# Mutating a minibinder against a Desulfosarcina STAS domain-containing protein

The target was a STAS domain-containing protein from Desulfosarcina.

Target sequence: MAVNFKIYRLRSQSKNSVRLALDGDFDGTSAHELINALAACEQGVDQVVIDTSGLKAIHPFGQAVLQRNLSDLRLRCPKLVFFGDHGRRLSRPWLQ

Starting binder sequence: MLSLEEYLKKIKKLIKEFKKDPKNFKKVVESLIKIVKKVYKMSRKPEFSEGADFLEAALKRNGDKPKGEKEIKMFLLVLEVLEDLVEELIKQ

Structure prediction before any mutation:
Amino acid sequence: MAVNFKIYRLRSQSKNSVRLALDGDFDGTSAHELINALAACEQGVDQVVIDTSGLKAIHPFGQAVLQRNLSDLRLRCPKLVFFGDHGRRLSRPWLQ
Amino acid sequence: MLSLEEYLKKIKKLIKEFKKDPKNFKKVVESLIKIVKKVYKMSRKPEFSEGADFLEAALKRNGDKPKGEKEIKMFLLVLEVLEDLVEELIKQ
């Protein structure tokens, strides 16, 4: 488990919107935790903003796990938006 | 010592076994850890060491079988990620 990784749920600025702020090192366990947190947002949520600005490092395995699952996550959460310096790296589709 | 292609075939077989019966979880994960550690030694790519660590942690958290359908889908995803990573390694 990445002992320094946390997900903070922040107050939405709009109805049915959730911001998940990622802090620490993003590894395979981090990717699993994020996917589970997004599953908890499956109903009643129109947009999820994943704020990557607090990430210190992205481990290759964690990146691969998240990227592989992106298409399924986008089906369940249509407005999945990545914010922050690491956002482009994490949000790239596996096949793209 | 096997080739990367032979390890890839073993991974593909483990994916089929897990899809047929997810109760094979412990056997599949234990076999996969051994394969991934050997691929790490062959390649020195950090994703394989990280993958082995993830699988070991998954065994500790789940025990003999996955706790539900979401966990089954997650392990299938991880198996497919490891398959893809070995395929990419072979292309290099």
């Amino acid at each position: 488990m990445a002992v320094n990784f946390k997900i903070y749920r922040l107050r939405s600025q709009s109805k049915n919107s959730v911001r998940l702020a990622l802090d620490g090192d993003f590894d395979g366990t981090s990717a699993h935790e994020l996917i589970n947190a997004l599953a908890a947002c499956e109903q009643g949520v129109d947009q999820v903003v994943i704020d990557t600005s607090g990430l210190k490092a992205i481990h290759p395995f964690g990146q691969a796990v998240l990227q592989r699952n992106l298409s399924d996550l986008r089906l369940r959460c249509p407005k999945l938006v990545f914010f922050g310096d690491h956002g482009r790296r994490l949000s790239r589709p596996w096949l793209q | 010592m096997l080739s990367l292609e032979e390890y890839l075939k073993k991974i593909k077989k483990l994916i089929k076994e897990f899809k047929k019966d997810p109760k094979n979880f412990k056997k599949v994960v234990e076999s996969l850890i051994k394969i991934v550690k050997k691929v790490y030694k062959m390649s020195r790519k950090p994703e394989f060491s990280e993958g082995a660590d993830f699988l070991e942690a998954a065994l500790k958290r789940n025990g003999d079988k996955p706790k539900g359908e979401k966990e089954i889908k997650m392990f299938l995803l991880v198996l497919e990620v490891l398959e893809d990573l070995v395929e990419e390694l072979i292309k290099q």

All structures and changes in binding described here came from computation, not from experiment.

## Trial 1: E47K

E47K was predicted to diminish binding sharply. In the starting design, which served as the first template, Glu47 on binder helix 3 lay against target Pro60 and Phe61. With lysine there, the binder could not be placed reliably. Charge reversal may have been responsible, although the glutamate had no salt bridge with the target to lose.

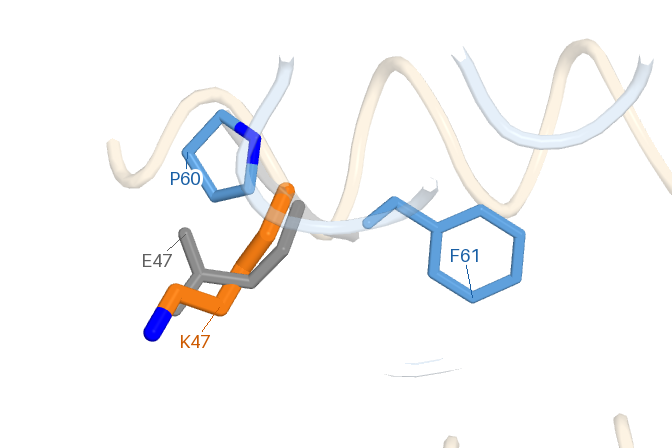
E47K beside target Pro60 and Phe61, with the old side chain in gray, the new one in orange and target residues in blue. Throughout, dashed lines are the polar contacts of just the one model drawn; the text follows the consensus of the predictions, so the two can differ.

## Trial 2: F54S

F54S scored below the template. Phe54, on binder helix 3, had covered target Gly28, Thr29, His32 and Phe61, and the mutant gave no dependable model of the complex. A small, polar serine probably could not replace that broad aromatic surface.

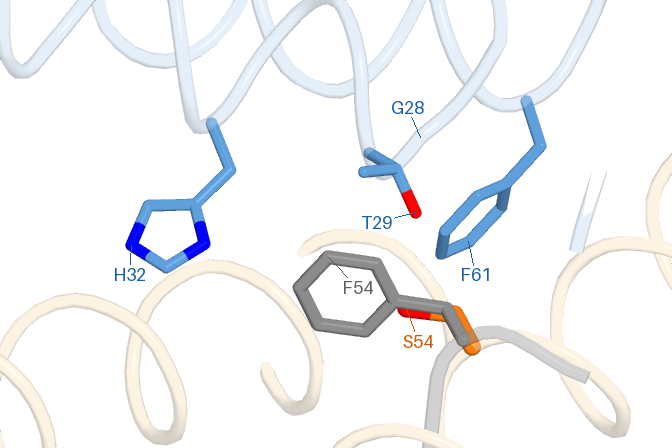
F54S with target Gly28, Thr29, His32 and Phe61.

## Trial 3: A58F

With A58F, computed binding went up greatly, and this variant became the template. Ala58 on binder helix 3 had made no lasting target contact. The phenylalanine only grazed target His32, while binder Glu47 and Val81 lost contact with target Phe61. These contacts did not explain the gain; the ring may have improved packing within the binder.

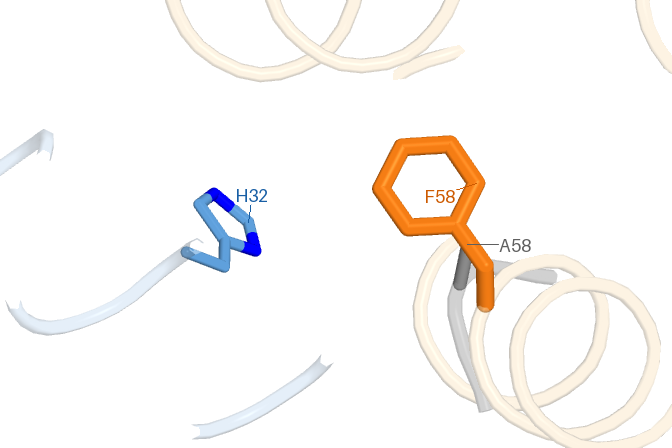
A58F near target His32.

## Trial 4: F54S

On the new template, F54S was predicted to be strongly deleterious. Binder Phe54 had rested on target Gly28, Thr29 and Phe61, and serine again left the binding arrangement uncertain. The binder's Phe58, a helical turn away, apparently could not stand in for the missing ring.

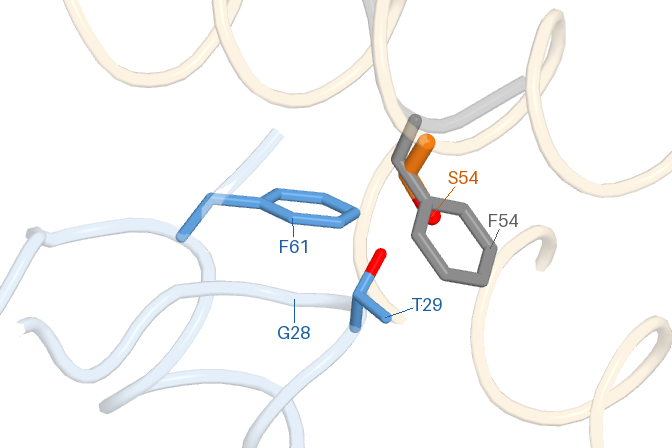
F54S with target Gly28, Thr29 and Phe61.

## Trial 5: E47G

The E47G variant was expected to be a much weaker binder. Binder Glu47 had leaned on target Pro60, whereas glycine merely brushed target Phe61, which also regained contact with binder Val81. Removing the side chain likely cost packing, and glycine's flexibility may have loosened helix 3.

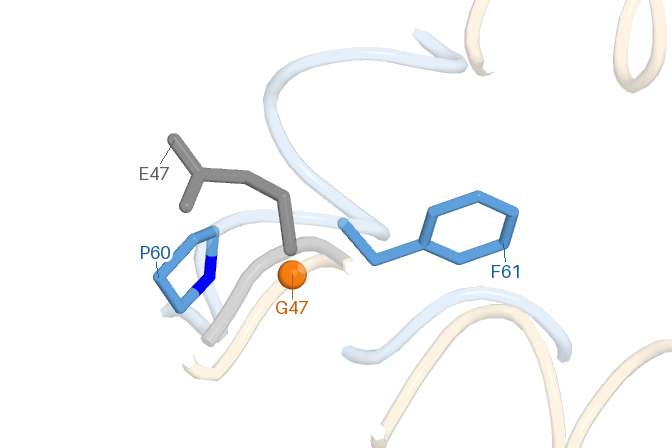
E47G next to target Pro60 and Phe61.

## Trial 6: E80K+L85A+E88D

E80K+L85A+E88D scored far below the template. All three sites lay on binder helix 4. Lys80 replaced a salt bridge to target Arg68 with a close pairing of positive charges. The binder's shorter Ala85 and Asp88 no longer held target Trp94 and Leu95, respectively. Repulsion and lost packing were both plausible causes, but their shares could not be separated.

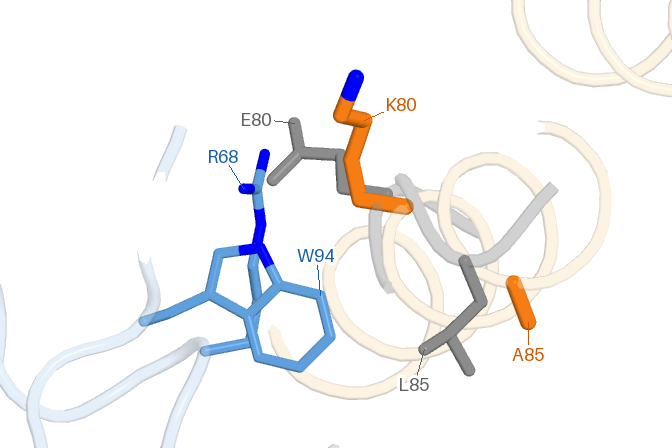
E80K and L85A with target Arg68 and Trp94.

## Trial 7: E47V+E80K+L85Q

Computed binding went down with E47V+E80K+L85Q. Binder Val47 touched target Pro60 and Phe61, and binder Gln85 kept leucine's contact with target Trp94. However, binder Lys80 again faced the like charge of target Arg68, while binder Asp84 and Glu88 lost hold of target Trp94 and Leu95, respectively. No single mutation could be blamed.

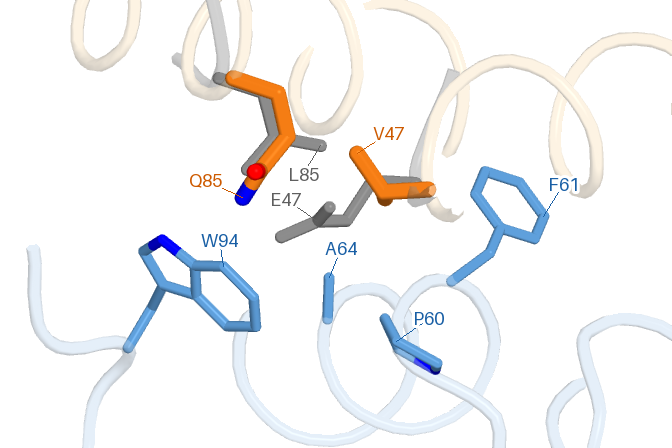
E47V and L85Q with target Pro60, Phe61, Ala64 and Trp94.

## Trial 8: R61Y+V81W+L82D

R61Y+V81W+L82D was predicted to be highly deleterious. Binder Arg61 had skimmed target His32, binder Val81 had fitted against target Ala64, Val65 and Arg68, and binder Leu82 had met target Phe61. The variant yielded no reliable complex. Tryptophan may have crowded the target helix, and aspartate may have buried a charge beside an aromatic ring, but neither was tested alone.

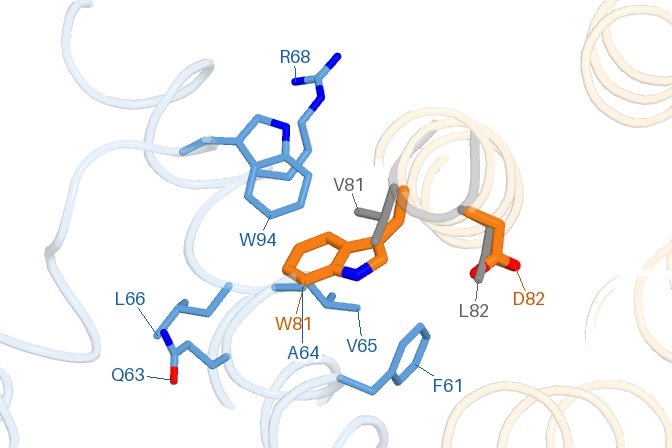
V81W and L82D laid onto the template's pose, among target residues including Phe61, Ala64, Val65, Arg68 and Trp94.

## Trial 9: L82M

L82M was predicted to boost binding and joined A58F in the template. On binder helix 4, Met82 contacted target Phe61 as leucine had. Elsewhere, binder Met74 reached target Val65, and binder Glu50 stopped packing against target His59. The unbranched, flexible methionine perhaps let the helix settle better while keeping the site hydrophobic.

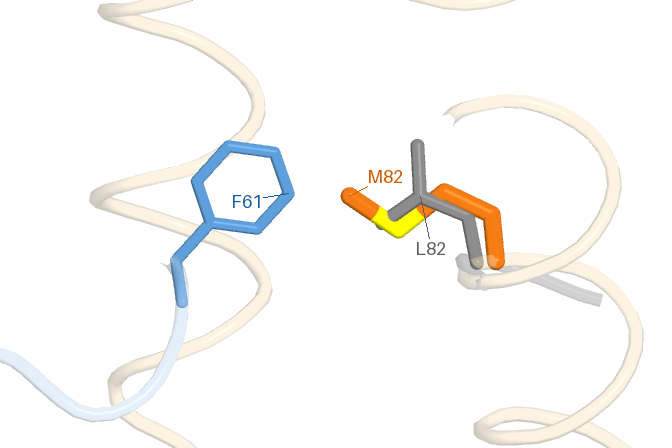
L82M beside target Phe61.

## Trial 10: P46L

P46L sent computed binding down steeply. Pro46 on binder helix 3 had nestled against target Pro60, but leucine found no stable partner, and binder Met74 slipped off target Val65. Proline often suits the beginning of a helix, and its compact, rigid ring may have held this edge in place.

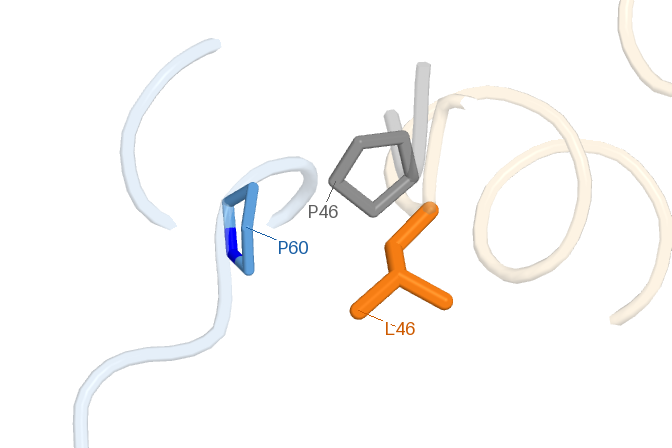
P46L near target Pro60.

## Trial 11: D84Y

The D84Y variant scored far below the template. Asp84 on binder helix 4 had formed a salt bridge with target Arg68 and a hydrogen bond with target Trp94, while touching target Trp94 and Leu95. Tyrosine simply lay against the arginine. A short carboxylate seemed suited to engaging both polar partners at once, as the bulky, neutral ring did not.

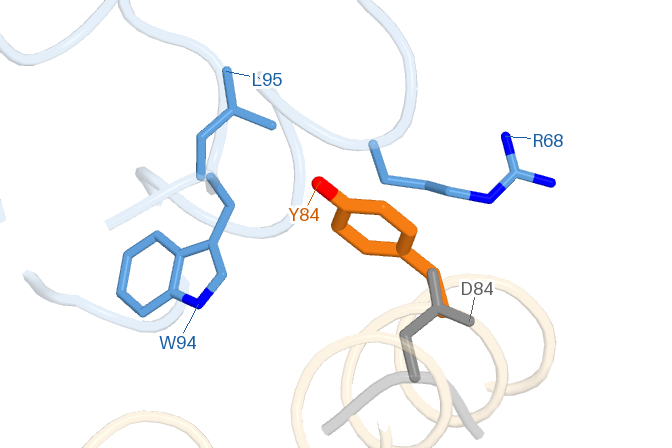
D84Y with target Arg68, Trp94 and Leu95.

## Trial 12: E50D+L77A+E80R

E50D+L77A+E80R was predicted to diminish binding greatly. Binder Asp50 preserved glutamate's hydrogen bond to the backbone of target Phe61. Binder Ala77, however, gave up leucine's contacts with target Val65, Arg68 and Asn69, and binder Arg80 hardly met target Arg68, ending the salt bridge. The contacts pointed toward the two helix 4 mutations without isolating either.

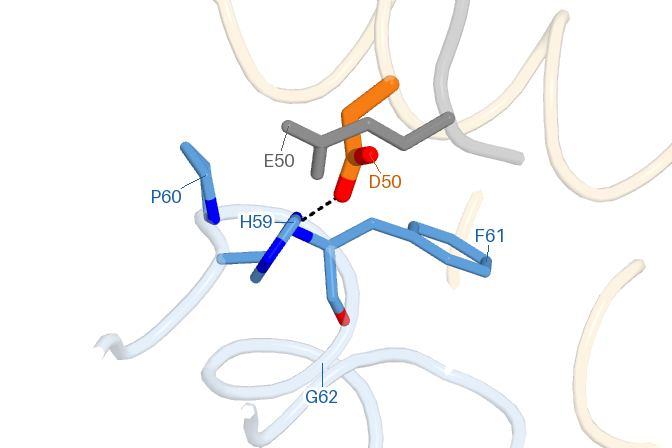
E50D with target His59, Pro60, Phe61 and Gly62.

## Trial 13: V78S

With V78S, the design was expected to be a far weaker binder. Val78 on binder helix 4 had pressed against target Phe61; serine instead hydrogen-bonded to target His32. Binder Phe54 and Leu77 also gained contact with that histidine, while binder Met74 and Leu77 left target Val65. The new hydrogen bond apparently did not repay the lost hydrophobic packing.

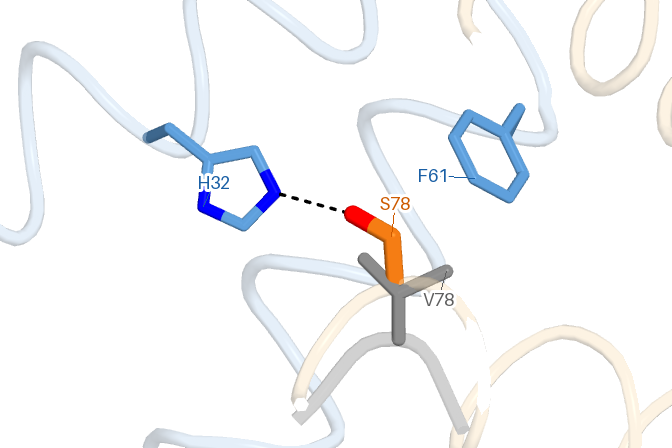
V78S with target His32 and Phe61.

## Trial 14: E47Q+E80A+E88F

E47Q+E80A+E88F scored above the template, and all three mutations were carried forward. Binder Gln47 stayed on target Pro60, and binder Phe88 offered target Leu95 a more hydrophobic partner than glutamate. Binder Ala80 scarcely reached target Arg68, giving up the salt bridge but also removing a negative charge near target Asp72. Any of the three might have helped; in this combination, that salt bridge was dispensable.

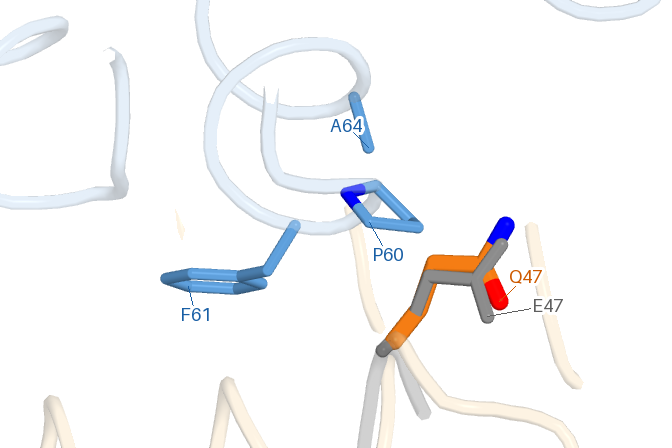
E47Q with target Pro60, Phe61 and Ala64.

## Trial 15: L77H

Computed binding fell sharply with L77H. Leu77 on binder helix 4 had spanned target Val65, Arg68 and Asn69, whereas histidine lay against target His32. Like alanine in trial 12, it abandoned leucine's patch, suggesting that the site called for a sizeable aliphatic side chain.

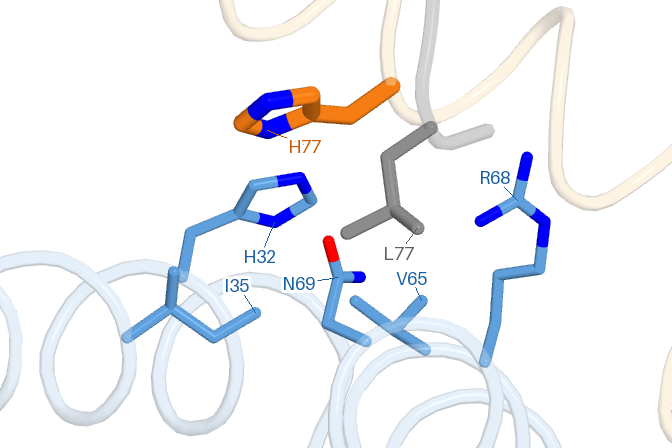
L77H with target His32, Ile35, Val65, Arg68 and Asn69.

## Trial 16: E50Y

E50Y was predicted to be severely deleterious. Glu50 on binder helix 3 had both touched target Phe61 and hydrogen-bonded to its backbone. Tyrosine lost these interactions and rested on target His59 and Pro60, while binder Leu77 parted from target Arg68 and Asn69. A carboxylate probably suited this spot because the first turn of a helix exposes backbone NH groups.

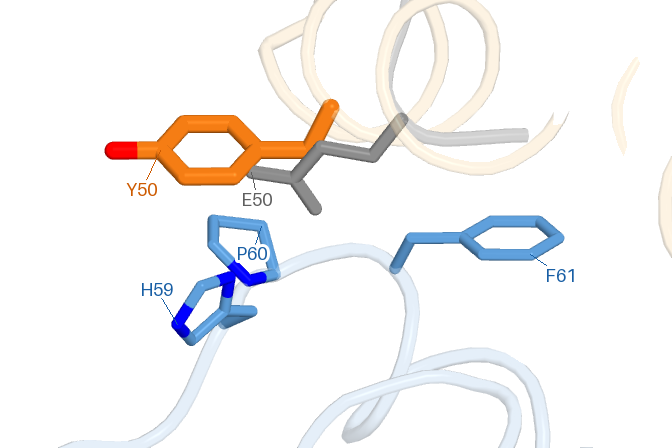
E50Y beside target His59, Pro60 and Phe61.

## Trial 17: L85E

L85E scored far below the template. On binder helix 4, glutamate kept leucine's contact with target Trp94 and added a hydrogen bond to it. However, binder Val81 lost that tryptophan, and binder Met74 lost target Val65. Partly burying a charge next to binder Asp84 may have cost more than the hydrogen bond returned.

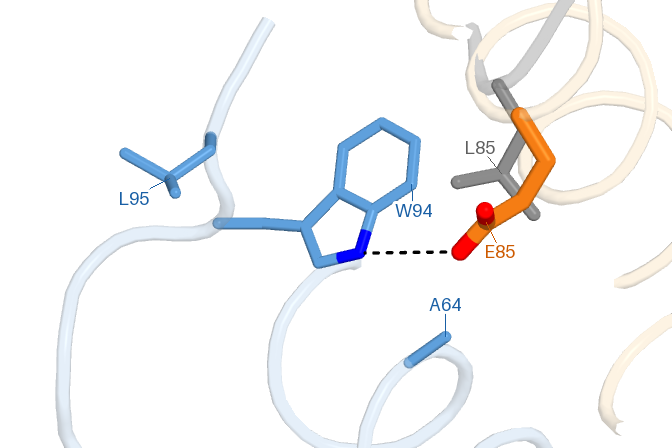
L85E with target Ala64, Trp94 and Leu95.

## The final design and what the target wants

The best design came from trial 14 and carried E47Q+A58F+E80A+L82M+E88F. It was expected to be a much stronger binder than the starting design, and its interface was modelled with confidence.

Final binder sequence: MLSLEEYLKKIKKLIKEFKKDPKNFKKVVESLIKIVKKVYKMSRKPQFSEGADFLEAFLKRNGDKPKGEKEIKMFLLVLAVMEDLVEFLIKQ

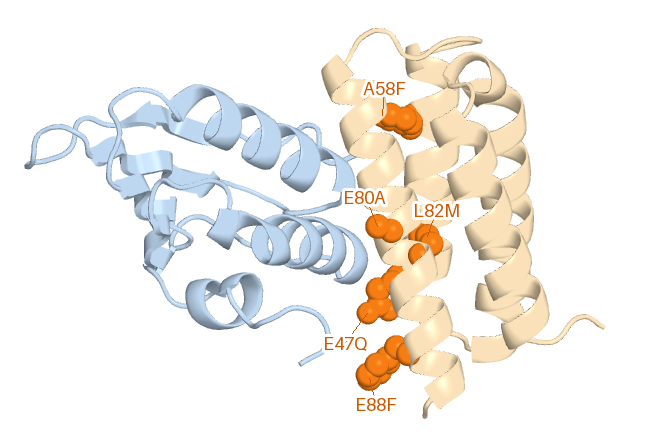
The final complex, with the target in pale blue, the binder in pale orange and side chains that differ from the start as orange spheres.

The predictions favored a hydrophobic center, with binder Phe54, Val78 and Met82 around target Phe61, and aliphatic binder Leu77 and Val81 along target Val65 and Arg68. Binder Leu85 and Phe88 extended this surface to target Trp94 and Leu95, though F88's introduction was tested only in combination. Phenylalanine was strongly preferred to alanine at binder position 58 despite little target contact.

They also favored two acidic anchors on the binder: Glu50 for the backbone of target Phe61, and Asp84 for target Arg68 and Trp94. Beside target Pro60, they preferred binder Pro46 followed by glutamate or glutamine.

The binder changes they disfavored were polar residues at positions 54, 77, 78 and 85, even when a hydrogen bond was gained, tyrosine at either acidic anchor, leucine at 46, and lysine or glycine at 47. Positive charge at 80, great bulk at 81 and negative charge at 82 also looked best avoided, although that evidence came only from combined mutations.